Reshaping a minibinder against a DUF6017 protein

Our starting design is a helical minibinder of 85 residues, modelled against a DUF6017 domain-containing protein from Lachnospiraceae. The target sequence may cover just one domain of that protein.

Target: MVKETVDYESLEVTHHDDMRQVDEIVNLIVETVMCKNDKILIASNWYPASLVKKKFLMLTYSHIEYVLHCMRGNTSKVKNIKKHLLAALFNAPSTMNGYYQAEVNHDMPGLVR

Starting binder: GKEIEDLSEESKQKLILQLYAYRRMIRLIVEKGPGKPKKTIMKLLRKVRRKAAKRLAKEFGVSEKSLLELLEPMIEEVKEAKKSQ

The binder's second helix lies along the target, reaching from the target's L111 past Y100 to V13 and T14. Its third helix meets the target's acidic E4, D7 and E9. All structures and outcomes here come from computation, with no experiment behind them.

Each variant is built on the current lead, the best design so far, and compared with it. Replacements are always in the binder.

What would you expect from A21L? The small A21, in the second helix, rests against the target's Y100.

Result: Expect stronger binding, probably. Leucine keeps that contact and also reaches the target's S62 and M96, apparently filling space that alanine leaves empty. This variant becomes the current lead.

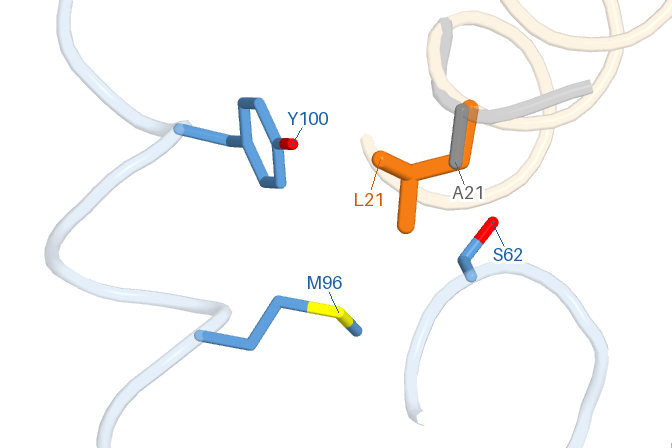
A21L beside the target's S62, M96 and Y100, with the old side chain gray, the new one orange and target residues blue. Each close-up shows one of several predicted models, with close polar atoms joined by dashes; the description keeps to bonds found in a majority of the models.

Is R24A with K47R a downgrade? R24, in the second helix, forms a salt bridge with the target's E65 and leans on Y100. K47, in the third, pairs with the target's E9.

Result: Yes, a large predicted downgrade. A24 loses hold of the target, while R47 bridges to the target's D7 as well as E9. Since position 47 keeps its charge pairing, losing R24 is the likelier cause.

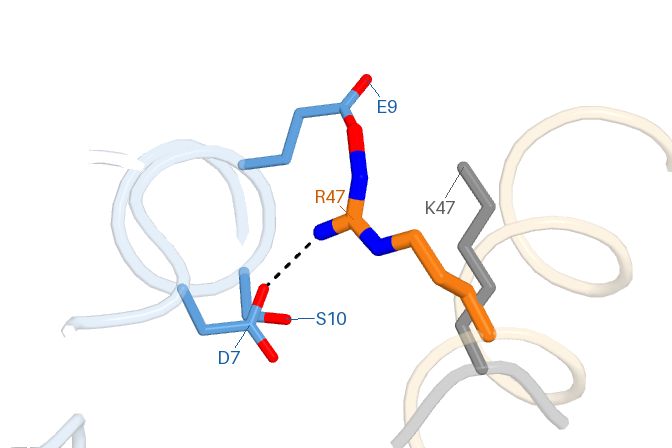
K47R with the target's D7, E9 and S10.

Would G1S with R23K strengthen the grip? G1, at the chain's tip, makes no lasting contact, and R23, in the second helix, touches the target's M108.

Result: Yes, predicted binding strengthens. Neither new residue holds on to the target, so the contacts don't explain the gain. Both replacements join the current lead.

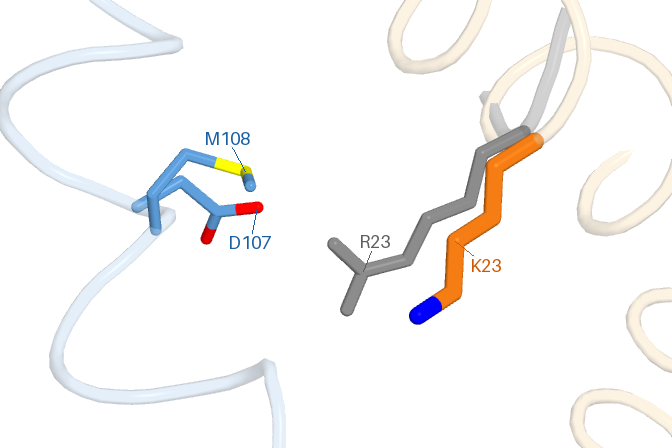
R23K near the target's D107 and M108.

Is binding preserved with Y20R and K32Q? In the second helix, Y20 lies against the target's Y100, E103 and V104 and hydrogen-bonds to E103, while K32 touches the target's V13 and T14.

Result: No, predicted binding falls sharply. Q32 keeps lysine's partners, but R20 retains only the target's V104, and the binder's R24 loses a hydrogen bond to the target's Y100. The likely problem is that flexible arginine cannot cover this surface as a flat ring does.

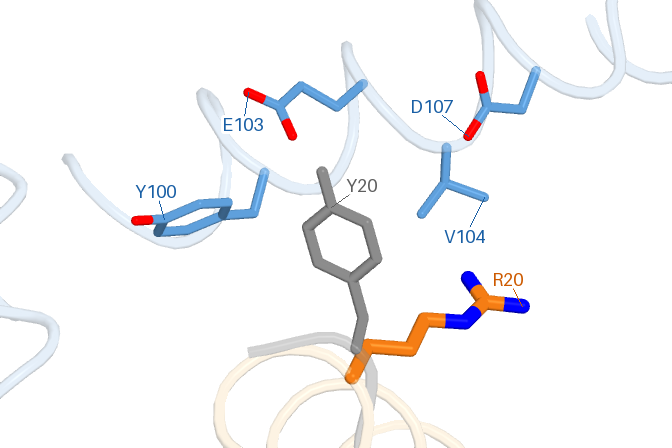
Y20R with the target's Y100, E103, V104 and D107.

What is the expected outcome of I16R with M25Q? Both sit in the second helix, where I16 grazes the target's V104 and M25 lies against its D7 and Y61.

Result: Probably improved binding. R16 reaches the target's L111, and Q25 hydrogen-bonds to the target's D7 and S10 while staying against Y61. An amide plausibly suits this polar spot better than methionine, though either replacement could be responsible. Both enter the current lead.

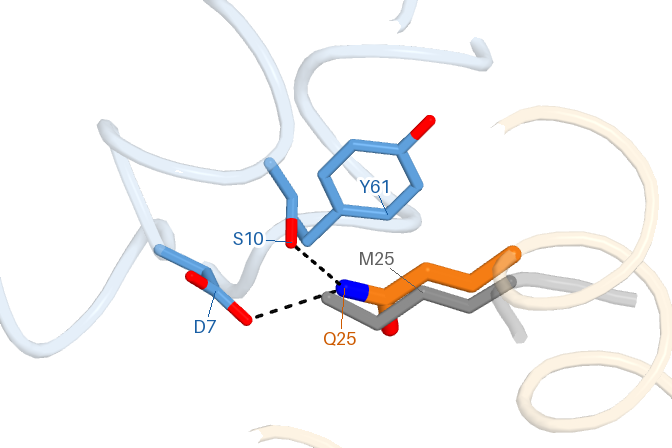
M25Q with the target's D7, S10 and Y61.

How does K32G with L70I change binding? K32 now touches the target's T14, and L70, in the fourth helix, has no regular partner on the target.

Result: It leaves predicted binding about as is, and the current lead stays. G32 only brushes the target's V13, and I70 remains out of contact. The lysine's contribution appears small.

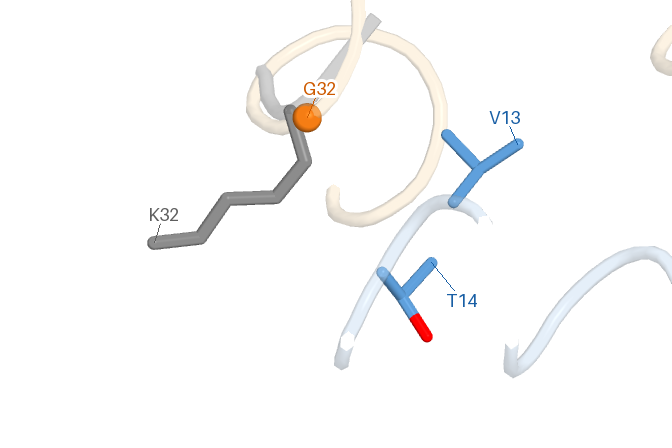
K32G near the target's V13 and T14.

What would you expect from K36G? K36 sits in the loop after the second helix and touches the target's V13.

Result: Expect roughly unchanged binding. Glycine gives up the contact, and the binder's I41 also leaves the target's V13, suggesting that these edge contacts add little. The replacement is not kept.

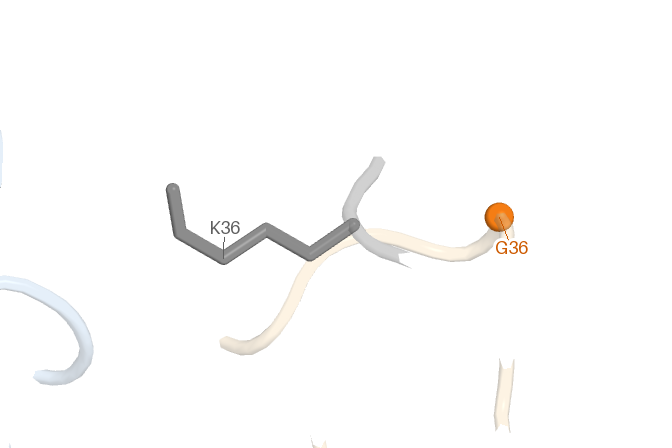
K36G, with the old binder laid onto the new pose and no target residue close enough to draw.

Should L15P with M74V count as a downgrade? L15, in the second helix, skims the target's L111, and M74, in the fourth, skims its M108.

Result: Yes, predicted binding is far weaker. Both light contacts vanish, as do the binder's R24 hydrogen bond to the target's Y100 and its L28 contact with the target's E65. Proline lacks the backbone NH a helix needs, so it may distort the main binding helix, although M74V could contribute.

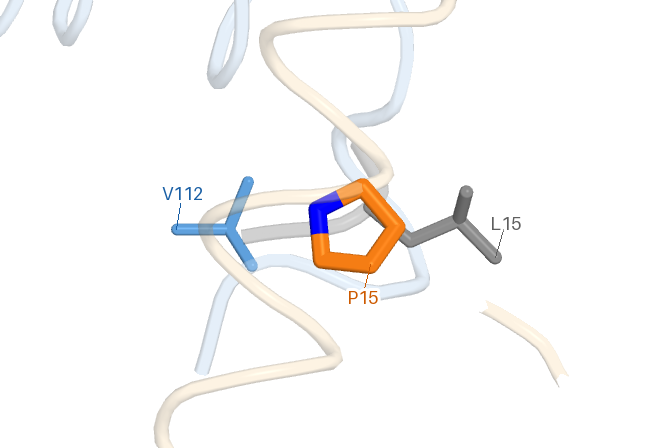
L15P near the target's V112.

Would L17H with G33M tighten the grip? In the second helix, L17 nestles against the target's N97 and V104, and G33 just reaches its V13.

Result: No, modelled binding stays roughly where it was, and neither replacement is kept. H17 retains leucine's partners and adds a hydrogen bond to the target's Q101, while M33 finds no partner. This partly polar site seems to accept either leucine or histidine.

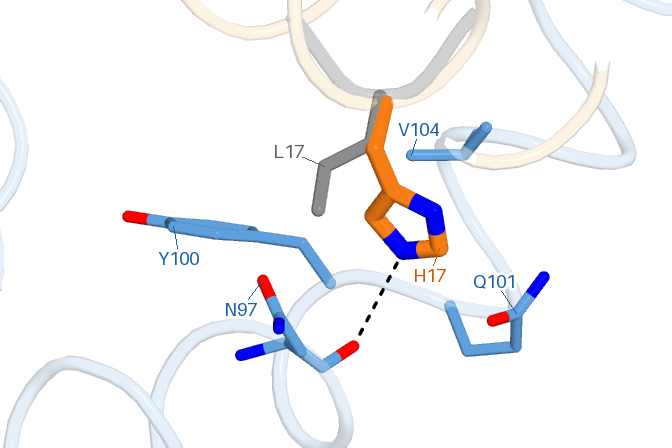
L17H with the target's N97, Y100, Q101 and V104.

Is binding preserved with R24Y and Q25N? R24 pairs with the target's E65 and hydrogen-bonds to Y100. Q25 hydrogen-bonds to the target's D7 and S10 and touches Y61.

Result: No, it is predicted to be greatly reduced, and the binder shifts position. Y24 now meets the target's H69 and R72, while N25 touches the target's H15 and hydrogen-bonds to the T14 backbone. Removing a charge and shortening an amide together probably undoes the polar links that position the helix.

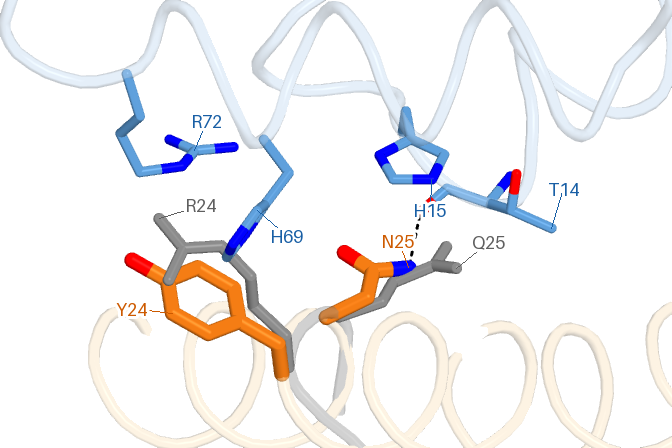
R24Y and Q25N with the target's T14, H15, H69 and R72, the old binder laid onto the new pose.

What is the expected outcome of E5M with R24V? E5, in the first helix, has no stable contact, whereas R24 engages the target's E65 and Y100.

Result: Probably diminished binding. M5 picks up the target's R113, but V24 loses arginine's partners. Alanine, tyrosine and valine at 24 all appear in poorer variants, which points to a need for arginine's reach and charge, though each comes with another replacement.

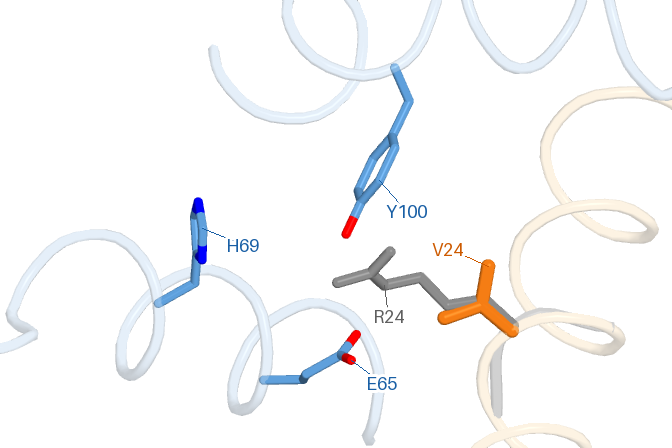
R24V with the target's E65, H69 and Y100.

How does L19V with L44N change binding? L19, in the second helix, lightly touches the target's M108 and L111. L44, in the third, rests on the target's E9 and V13.

Result: It erodes predicted binding. V19 falls out of contact, and N44 only grazes the target's E9, S10 and V13. Polar asparagine is probably a poor cover for that valine, though the two replacements cannot be separated.

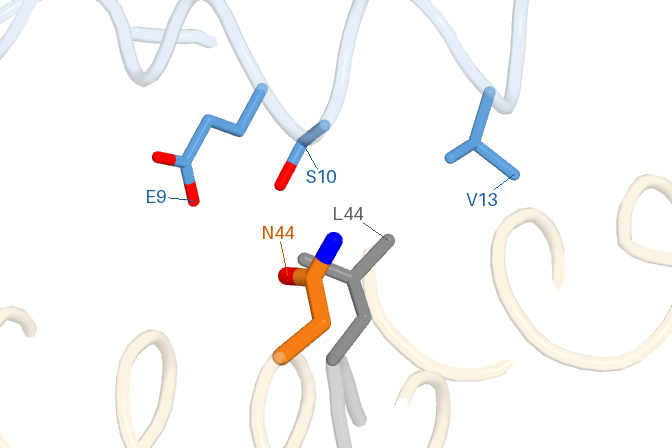
L44N with the target's E9, S10 and V13.

What would you expect from K12Y? K12, early in the second helix, has no persistent contact with the target.

Result: Expect weaker binding, likely. Tyrosine reaches the target's V112 and R113, and the binder's L7 and E9 also engage that arginine, but the binder's L28 leaves the target's E65. Gains at the target's tail may come at the expense of the central fit.

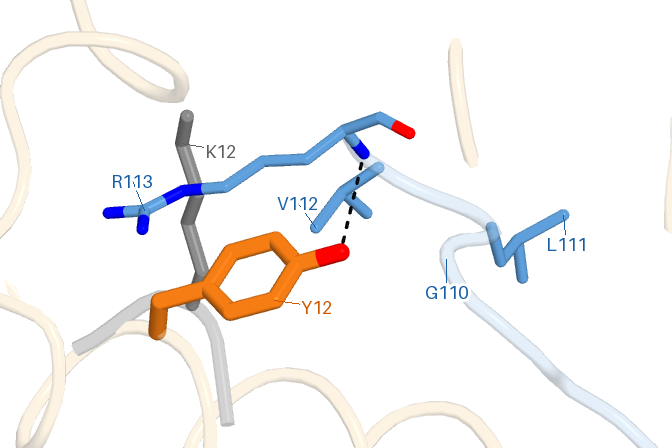
K12Y with the target's G110, L111, V112 and R113.

Is K51R a downgrade from the current lead? K51, in the third helix, forms a salt bridge with the target's E4.

Result: No, it is predicted to be a lateral move, and lysine stays. Arginine pairs with the target's D7 instead, apparently trading one salt bridge for a comparable one.

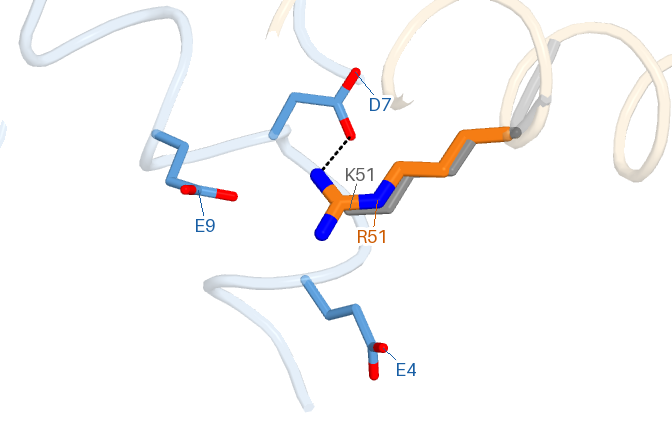
K51R with the target's E4, D7 and E9.

Would K2I with Y20F strengthen the grip? K2, in the first helix, is out of contact, while Y20 lies across the target's Y100, E103, V104 and D107.

Result: No, computed binding stays about level, so the current lead stands. I2 remains unengaged. F20 covers much the same surface, exchanging the target's D107 for M108, which suggests the ring matters more than its hydroxyl.

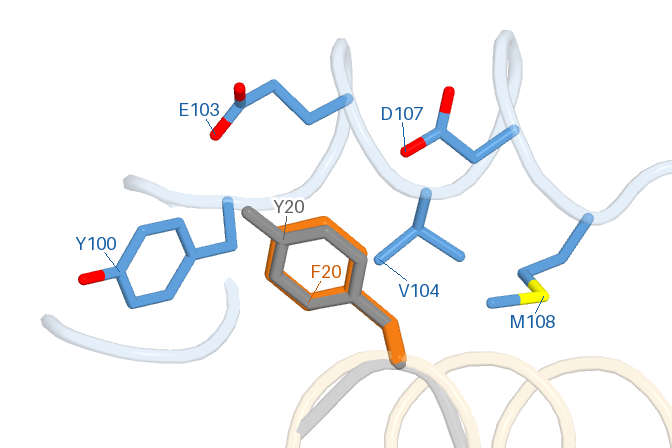
Y20F with the target's Y100, E103, V104, D107 and M108.

Is binding preserved when Y20F comes with K32A? Y20 again starts on the target's Y100, E103, V104 and D107, and K32 on its T14.

Result: Yes, essentially preserved in the prediction, though neither replacement is adopted. F20 keeps all but the target's D107, and A32 touches the target's V13. With position 32 tolerating glycine and alanine, the earlier Y20R and K32Q loss looks more attributable to the missing ring.

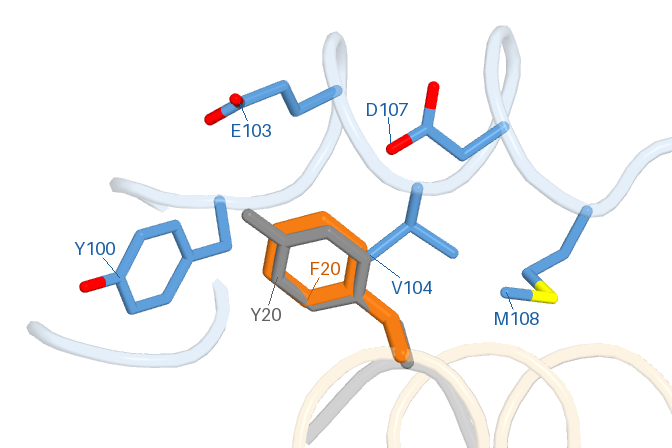
Y20F with the target's Y100, E103, V104, D107 and M108, in the variant that also carries K32A.

What is the expected outcome of K36R? This loop lysine rests against the target's V13.

Result: Probably unchanged binding, and the current lead stays. Arginine keeps the contact and adds a hydrogen bond to the backbone of the target's E12. Since glycine also makes little difference, this position seems peripheral.

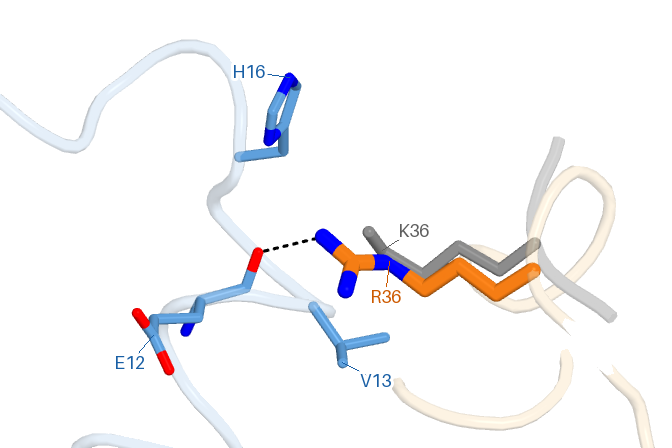
K36R with the target's E12, V13 and H16.

How does L17S with L21T change binding? L17 contacts the target's N97 and V104, and L21, a helical turn away, contacts its S62, M96 and Y100.

Result: It erodes predicted binding. S17 merely brushes the target's V104, and T21 keeps only the target's S62. The smaller side chains probably leave gaps, consistent with leucine's advantage over alanine at 21.

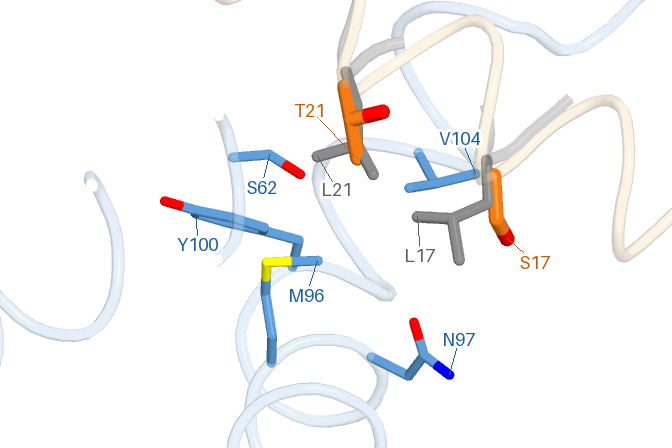
L21T and L17S with the target's S62, M96, N97, Y100 and V104.

The best design overall carries G1S, I16R, A21L, R23K and M25Q. Its predicted binding is far better than the starting design's, and its interface is modelled with confidence.

Final binder: SKEIEDLSEESKQKLRLQLYLYKRQIRLIVEKGPGKPKKTIMKLLRKVRRKAAKRLAKEFGVSEKSLLELLEPMIEEVKEAKKSQ

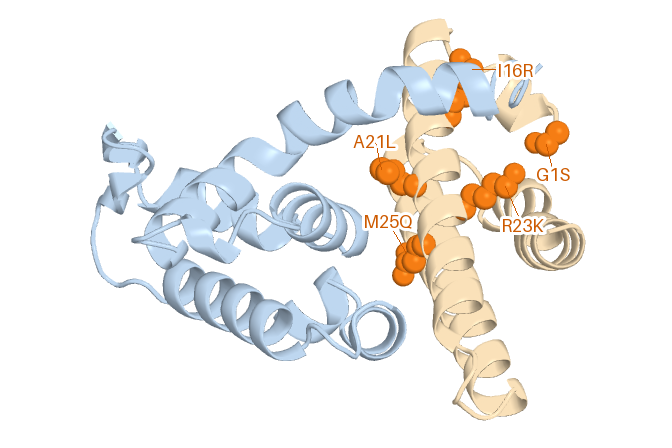
The final complex, with the target pale blue, the binder pale orange and side chains that differ from the start shown as orange spheres.

For this target, the predictions favor an unbroken second helix with mixed nonpolar and polar contacts. At binder position 21, they favor leucine against the target's S62, M96 and Y100, the only gain traced to a single replacement. Variants with paired changes point to an aromatic ring at 20, over the target's Y100, E103 and V104, and to arginine at 24, linking the target's E65 and Y100. They also support glutamine at 25 for the target's D7 and S10, leucine or histidine at 17, and leucine at 44 beside the target's V13.

The final design keeps positive charges at 47 and 51, facing the target's acidic E9 and E4, and either lysine or arginine serves at 51. Binder positions 32 and 36 appear forgiving. The predictions argue against proline in the main binding helix, small side chains at its center, and tyrosine at 12, where extra contacts with the target's tail accompany weaker modelled binding.